The target was a DUF4160 domain-containing protein, or possibly one domain of it, and the binder was a nanobody. The site combined one face of a helix with a neighbouring strand and loop.

Target sequence: MGLLKFDGVLFVVYSNDHLPRHVHGYLGETEAIADLCRDGSITLADRKDAIRPSNAKRSDVKNILDAAALRFEELVALWEKMHGKT

Starting nanobody: EVQLVESGGGLVQPGGSLRLSCAASGFTFDLRIMSWVRQAPGKGLEWIGRILLGGRTNYNPSLKSLVTISRDNSKNTLYLQMNSLRAEDTATYYCATGSPIGGRRKEKNYWGQGTTVTVSS

The two are predicted to dock like this:
């Protein structure tokens, strides 16, 4: 797996996942799964477990997603490293 | 159904100011990055800037002194404040979800119909 830490958020990219490109962000007790969109933006993954716990603070989710947006190119590079060039 | 509706455009004199609004519906507004884009007559699309979920902004460096993007999540509304307007700022102004730059294919990018700003003496 690949790791990147930024703005208090730990990002994890797993090597056996497939498209769409995504990262797992951890901030305190909150996990959010974020899609690395082709337009250079970040969206919450379209999955039932995209936010854990399900009642996580909305501010923590927003902080995870914004941190990912600020480091988008590095997270894409990490995804490419873990999955080969995609 | 996702809808983005721009308003506030019109005729303004050089040196003037204008505030554009973008009313959003049909999606979770406070969890989407939002952008402003403009197109001058006969020109290509020009990205103005974006606003992140927590309110941080990134601007086109050539425009950052002229524009301010803000959002009101309680009203599902995105704003563009423009100051010191010049004739070259005459354009149709669009709001959009995400970061729609460079004609990239975006299935998840929604665009408004635009509002026209004319800066003329």
């Amino acid at each position: 797996m690949g790791l990147l830490k930024f703005d208090g958020v730990l990002f994890v990219v797993y090597s056996n996942d497939h498209l769409p490109r995504h990262v797992h962000g951890y901030l305190g007790e909150t996990e959010a799964i974020a899609d690395l969109c082709r337009d250079g933006s970040i969206t919450l993954a379209d999955r039932k477990d995209a936010i854990r716990p399900s009642n996580a603070k909305r501010s923590d989710v927003k902080n995870i997603l914004d941190a990912a947006a600020l480091r988008f190119e590095e997270l894409v590079a990490l995804w490419e490293k873990m999955h080969g060039k995609t | 159904e996702v809808q983005l509706v721009e308003s506030g455009g019109g005729l303004v004199q050089p040196g003037g100011s204008l505030r554009l609004s973008c009313a959003a519906s049909g999606f979770t507004f406070d969890l989407r990055i939002m952008s402003w884009v403009r197109q001058a007559p006969g020109k290509g699309l020009e990205w103005i800037g974006r606003i992140l979920l927590g309110g941080r902004t990134n601007y086109n460096p050539s425009l950052k002194s002229l524009v301010t993007i803000s959002r009101d999540n309680s009203k599902n509304t995105l704003y563009l404040q423009m100051n010191s307007l010049r004739a070259e700022d005459t354009a149709t102004y669009y709001c959009a979800t995400g970061s729609p730059i460079g004609g990239r294919r975006k299935e998840k990018n929604y665009w408004g119909q635009g509002t026209t700003v004319t800066v003329s003496s």

Residues are numbered sequentially along each chain, not by an antibody scheme. The target's helical face ran from Arg58 to Leu70 and its strand from Gly40 to Leu44, with Asp39 in the loop. All complexes described here were modelled, and the binding outcomes are predictions drawn from them rather than measurements. Each trial mutated the template, meaning the best design so far, and was compared with it.

Trial 1 changed Ser99 to Gly in CDR3, where the serine's backbone had hydrogen bonded to target Asp39. The mutation was predicted to be tolerated, with no gain, and the template was kept. Gly99 only grazed target Ser41, which suggested that the bond was dispensable in this setting.

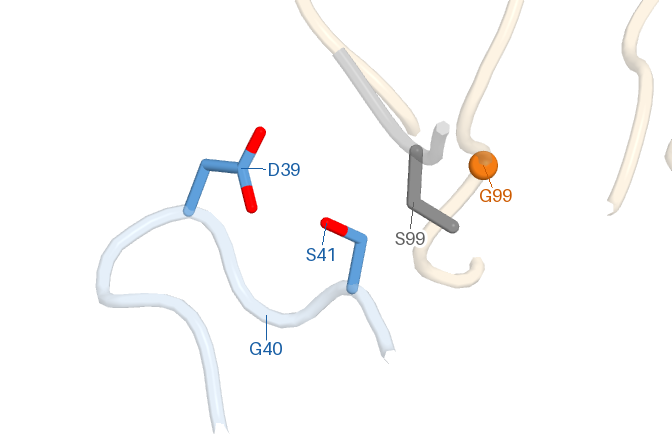
Ser99 to Gly near target Asp39, Gly40 and Ser41, with the old side chain gray, the new one orange and target residues blue. Each close-up shows one of several predicted models, with close polar atoms joined by dashes; some don't hold up in repeat predictions, and the text doesn't count them.

Trial 2 combined Leu52 to Ile in CDR2 with Gly98 to Gln in CDR3. The leucine had rested on target Asp66 and Leu70, while the glycine had brushed Asp39 and Ser41. The variant ranked far lower and could not be placed reliably on the target. Either altered branching against the helix or added bulk near the loop may have been responsible.

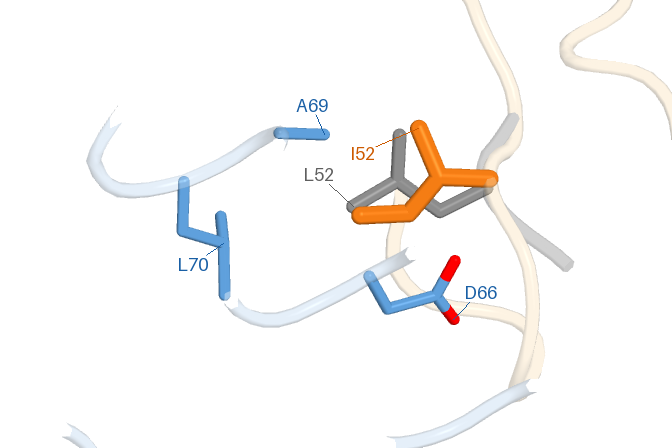
Leu52 to Ile, overlaid on the template's pose, with target Asp66, Ala69 and Leu70.

Trial 3 mutated Leu53 to Asn. This CDR2 leucine had lain against target Lys62 and Leu65, its backbone hydrogen bonded to Asp66. The mutation was expected to hurt greatly. No dependable binding pose emerged, plausibly because a polar amide was a poor partner for Leu65 and the hydrocarbon stem of Lys62.

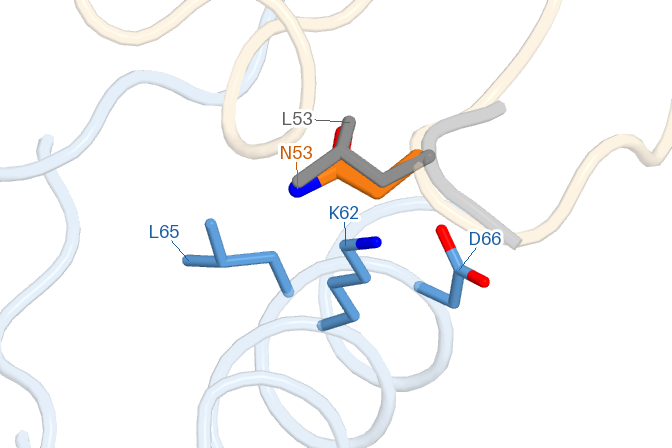
Leu53 to Asn beside target Lys62, Leu65 and Asp66.

Trial 4 paired Leu31 to Gln in CDR1 with Leu53 to His. Leu31 had leaned on target Arg58 and Lys62, and Leu53 on Lys62 and Leu65. The pair was predicted to be severely damaging, and the complex became uncertain. Both mutations put polar groups at nonpolar contacts, a likely cause, though their effects could not be separated.

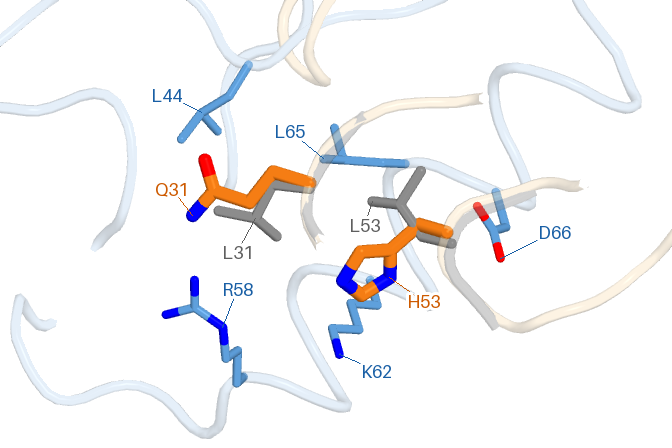
Leu53 to His and Leu31 to Gln, overlaid on the template's pose, with target Arg58, Lys62, Leu65 and Asp66.

In trial 5, Leu53 to Ile accompanied Arg104 to Lys in CDR3. The leucine had contacted target Lys62 and Leu65, and the arginine had hydrogen bonded to the backbone of target Arg38. This variant ranked lower and gave no trustworthy pose. Hydrophobicity and charge were conserved, so shape or reach probably mattered at one or both positions.

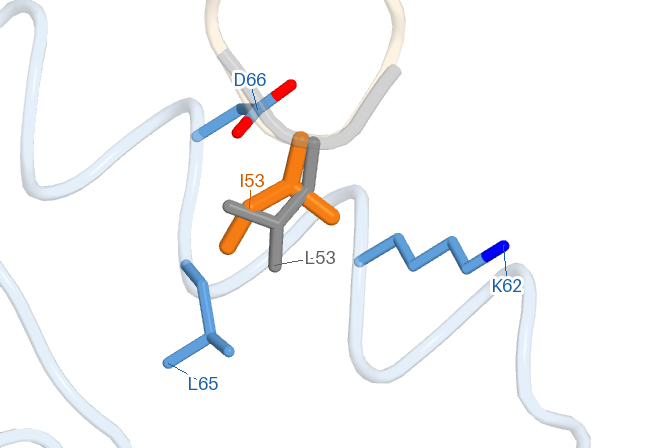
Leu53 to Ile with target Lys62, Leu65 and Asp66.

Trial 6 changed Pro100 to Tyr in CDR3, where the proline had only skimmed target Asp39. The mutation was expected to help, and the variant became the template. Tyr100 formed a backbone-to-backbone hydrogen bond with Asp39, while binder Arg32 gained contact with target Thr43 and binder Ser99 bonded to the backbone of target Gly40. The benefit may have come from freeing the backbone of proline's constraint more than from the aromatic ring.

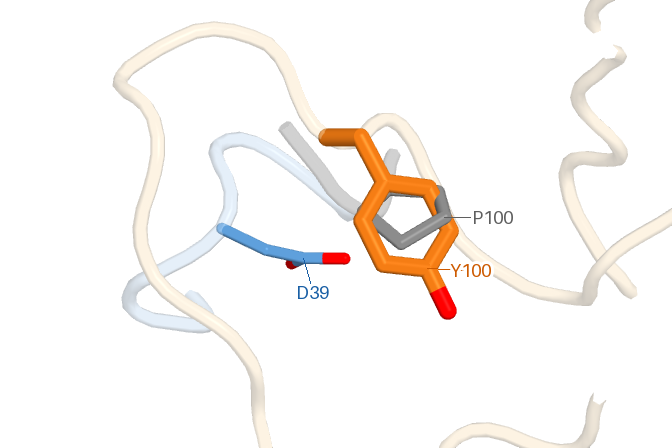
Pro100 to Tyr beside target Asp39.

Trial 7 introduced Leu52 to Phe and Ser99 to Arg. Leu52 had covered target Asp66, Ala69 and Leu70, and Ser99 had engaged Asp39, Gly40 and Ser41. The result ranked far lower, with no credible placement of the binder. Both replacements were larger, so crowding at either spot was a reasonable explanation.

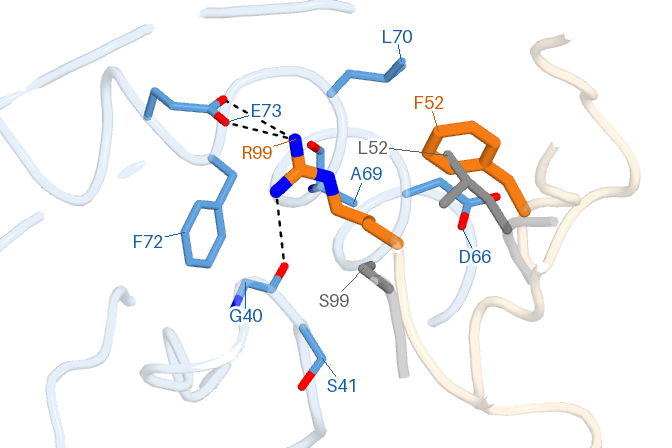
Ser99 to Arg and Leu52 to Phe with target Gly40, Ser41, Asp66, Ala69 and Leu70.

Trial 8 made two CDR2 mutations, Gly54 to Ser and Arg56 to Ile. The glycine's backbone had hydrogen bonded to target Asp66, and the arginine had touched Leu70 and formed a salt bridge with target Asp7. Together they were predicted to be highly advantageous, and both were carried forward. Ser54 kept the backbone bond and added a side-chain bond to Asp66, while Ile56 stayed on Leu70 without the salt bridge. The new hydroxyl, a more hydrophobic partner for Leu70, or both could explain the gain.

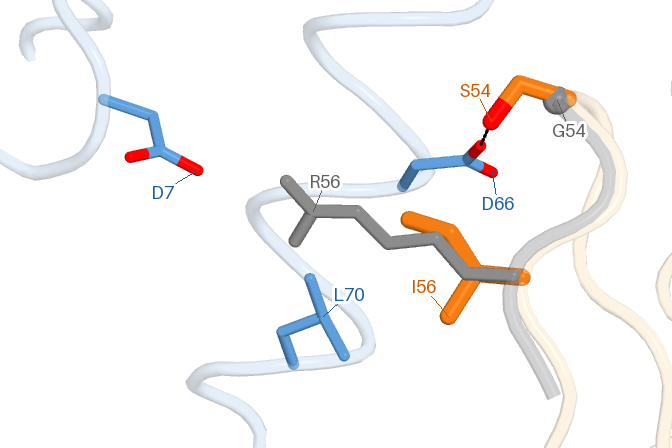
Arg56 to Ile and Gly54 to Ser with target Asp7, Asp66 and Leu70.

Trial 9 changed Ser54 to Thr and returned Tyr100 to Pro. The serine had bonded to target Asp66, whereas the tyrosine by now made only glancing contact with Asp39. The variant ranked higher and took over as the template. Thr54 kept the Asp66 bonds and also nestled against target Lys62, Asn63 and Asp66, while Pro100 hardly met Asp39. Binder Ile33 gained contact with target Ser41, and binder Ser99 lost its bond to Gly40. Threonine's extra methyl group probably improved the fit, although it was not tested alone.

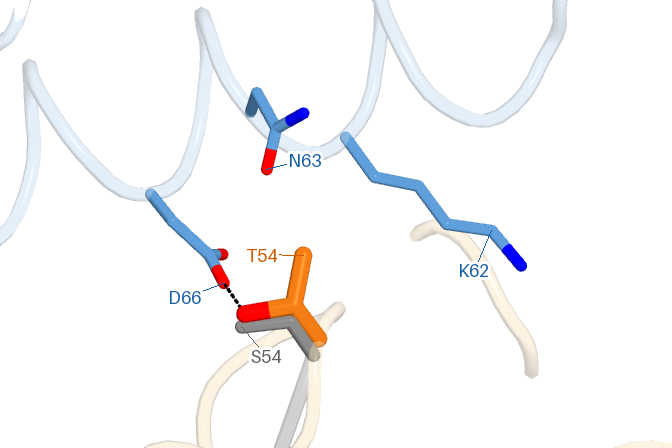
Ser54 to Thr beside target Lys62, Asn63 and Asp66.

Trial 10 joined Asp30 to Trp in CDR1 with Ser99 to Asn. Asp30 had formed salt bridges with target Arg58 and Lys62, and the backbone of Ser99 had bonded to Asp39. The combination was expected to hurt badly and left the pose unresolved. Replacing an acid with a bulky neutral ring beside two positive charges was a plausible cause, though Asn99 may have contributed.

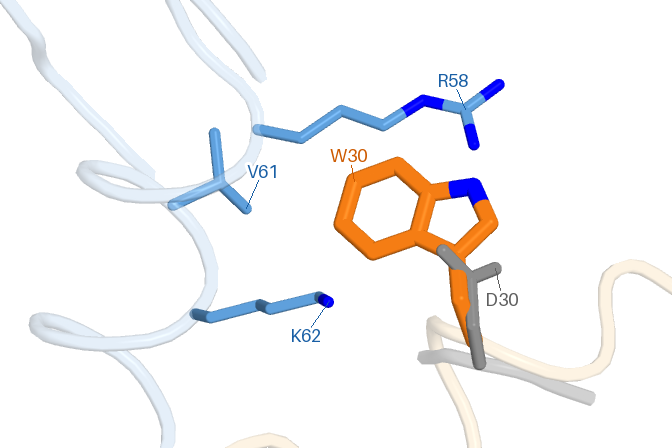
Asp30 to Trp near target Arg58, Val61 and Lys62.

Trial 11 tested Leu53 to Ile alone, at the contact with target Lys62 and Leu65. It ranked lower. Ile53 retained those contacts and the backbone bond to Asp66, but binder Ile33 lost its hold on target Ser41 and Ile42. Branching closer to the backbone may have shifted the binder enough to loosen it from the strand.

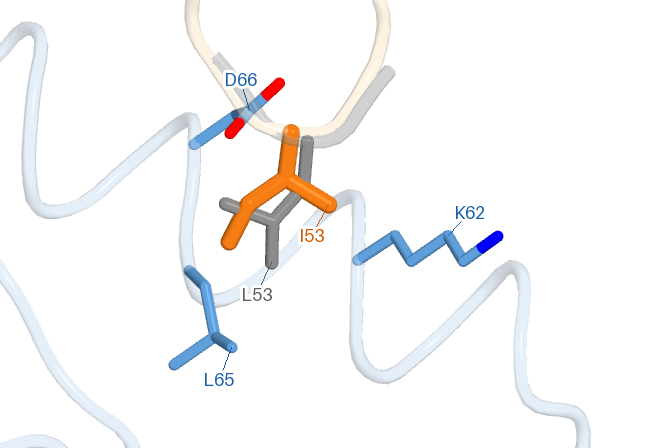
Leu53 to Ile against target Lys62, Leu65 and Asp66.

Trial 12 mutated Arg32 to Glu in CDR1 and Pro100 to Ala. The arginine had rested on target Thr43, and the proline had grazed Asp39. The pair was predicted to be damaging. Glu32 scarcely reached Thr43, and binder Ile33 lost contact with target Ser41. These losses apparently outweighed new hydrogen bonds from the Ala100 backbone to Asp39, from binder Arg50 to target Ala69, and from binder Ser99 to target Gly40.

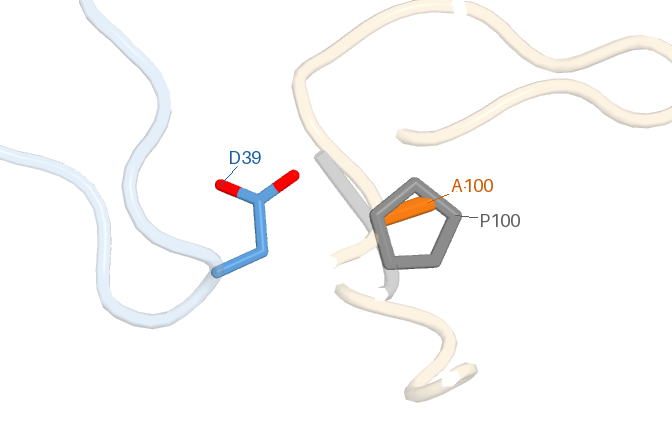
Pro100 to Ala beside target Asp39.

Trial 13 changed Arg50 to Trp in CDR2, where the arginine had lightly touched target Gly40 and Ala69. The variant ranked far lower and yielded no reliable complex. Such faint contacts did not explain so large an effect.

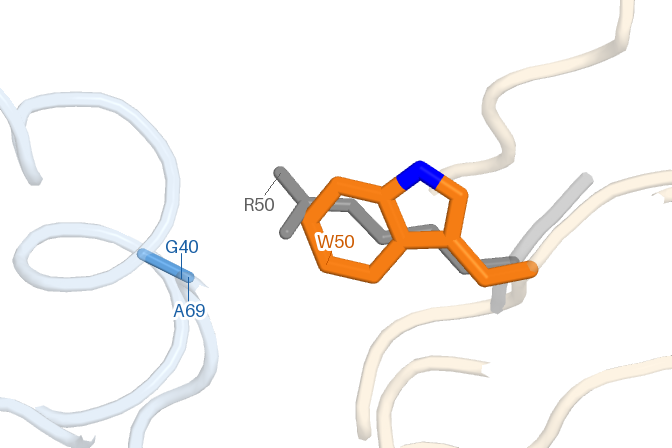
Arg50 to Trp near target Gly40 and Ala69.

Trial 14 combined Pro100 to Gly with Lys106 to Asp in CDR3. The proline had brushed target Asp39, and the lysine had no lasting target contact in this template. The ranking was essentially unchanged, so the template stayed. The Gly100 backbone bonded to Asp39, and Asp106 met target Cys37 and Asp39 and bonded to the Arg38 backbone. Binder Arg50 and Ser99 also gained hydrogen bonds. Repulsion between Asp106 and target Asp39 may have cancelled these additions.

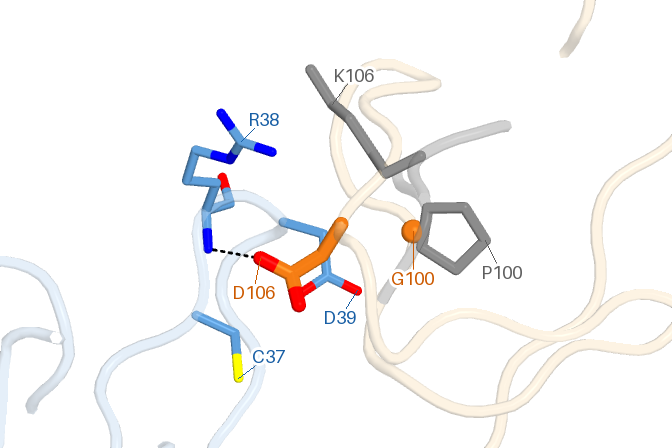
Lys106 to Asp and Pro100 to Gly with target Cys37, Arg38 and Asp39.

Trial 15 brought Thr97 to Ala together with Ser99 to Pro, both in CDR3. The threonine had skimmed target Asp39, to which the serine's backbone had bonded. These mutations were predicted to be very damaging. Ala97 made no stable contact, Pro99 sat on target Ser41 without the Asp39 bond, and binder Arg32 and Ile33 lost contact with Thr43 and Ser41, respectively. Since glycine had shed the same bond harmlessly, distortion by proline or the loss of Thr97 seemed a likelier cause.

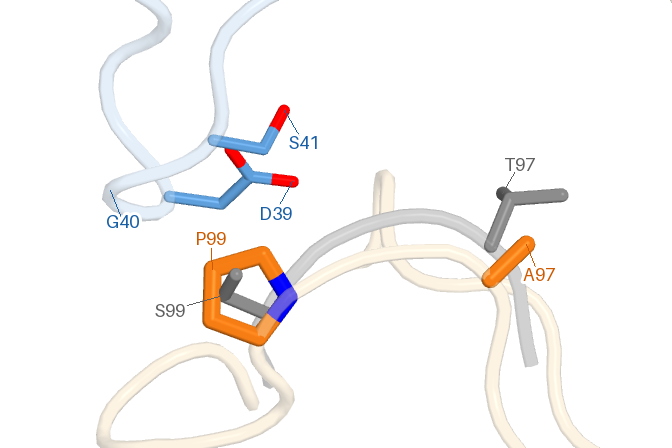
Ser99 to Pro and Thr97 to Ala with target Asp39, Gly40 and Ser41.

Trial 16 mutated Arg50 to Phe, at the marginal contact with target Gly40 and Ala69. This was expected to hurt substantially, and the binder's position could not be established. As with tryptophan, the contacts offered little explanation. An aromatic ring may have fitted poorly, or arginine may have supported the binder's own loops.

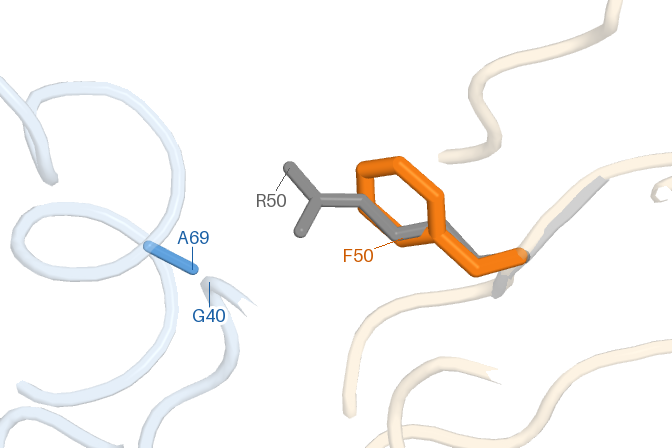
Arg50 to Phe, overlaid on the template's pose, with target Gly40 and Ala69.

Trial 17 paired Thr28 to Glu in CDR1 with Ser99 to Asn. Thr28 had just reached target Arg58, and Ser99 had made its backbone bond to Asp39. The pair was predicted to be tolerated without advantage and was not kept. Glu28 formed a salt bridge with Arg58, while Asn99 kept the Asp39 bond, added bonds to the target backbone at Asp39 and Gly40, and touched Ser41. These polar contacts may only have repaid the cost of displacing water. The result also pointed toward Trp30 as the main problem in trial 10.

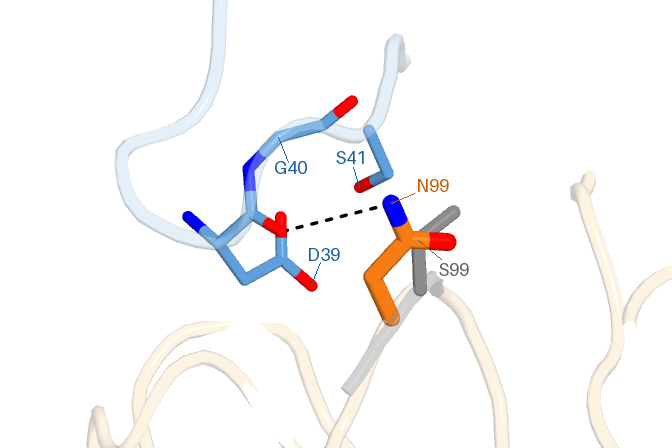
Ser99 to Asn beside target Asp39, Gly40 and Ser41.

The best design overall was the template from trial 9. It ranked far higher than the start and differed from it only by Gly54 to Thr and Arg56 to Ile.

Final nanobody: EVQLVESGGGLVQPGGSLRLSCAASGFTFDLRIMSWVRQAPGKGLEWIGRILLTGITNYNPSLKSLVTISRDNSKNTLYLQMNSLRAEDTATYYCATGSPIGGRRKEKNYWGQGTTVTVSS

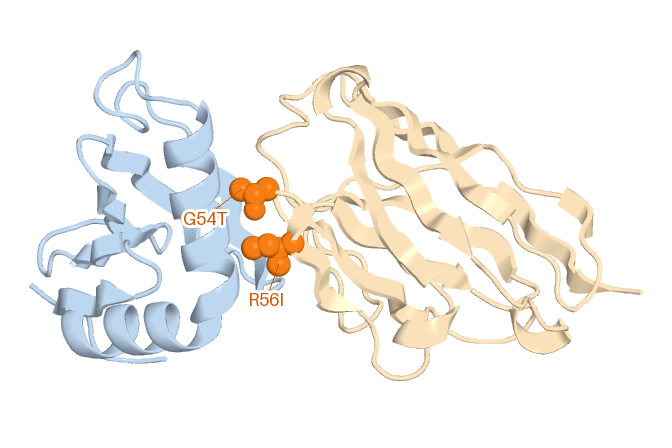
The final complex, with the target pale blue, the binder pale orange and the side chains that differ from the start as orange spheres.

The predictions favored an interface centred on CDR2 against the target helix. They preferred leucine at binder position 53, against target Lys62 and Leu65, even over isoleucine. They also favored Leu52 over target Ala69 and Leu70, and a small hydroxyl residue at 54 bonding to target Asp66, combined with isoleucine at 56 on Leu70. In CDR1, the preferred arrangement set acidic Asp30 and nonpolar Leu31 against target Arg58 and Lys62, with binder Arg32 and Ile33 holding the strand. CDR3 reached target Asp39 through Ser99 and Asn109 and accepted more variation, although extra polar contacts there were no guarantee of a higher rank. The predictions disfavored polar residues at 53 and aromatic replacements for Arg50. On the weaker evidence of paired mutations, they also argued against bulky residues at 30, 52 and 98, an acid at 32, and proline or arginine at 99.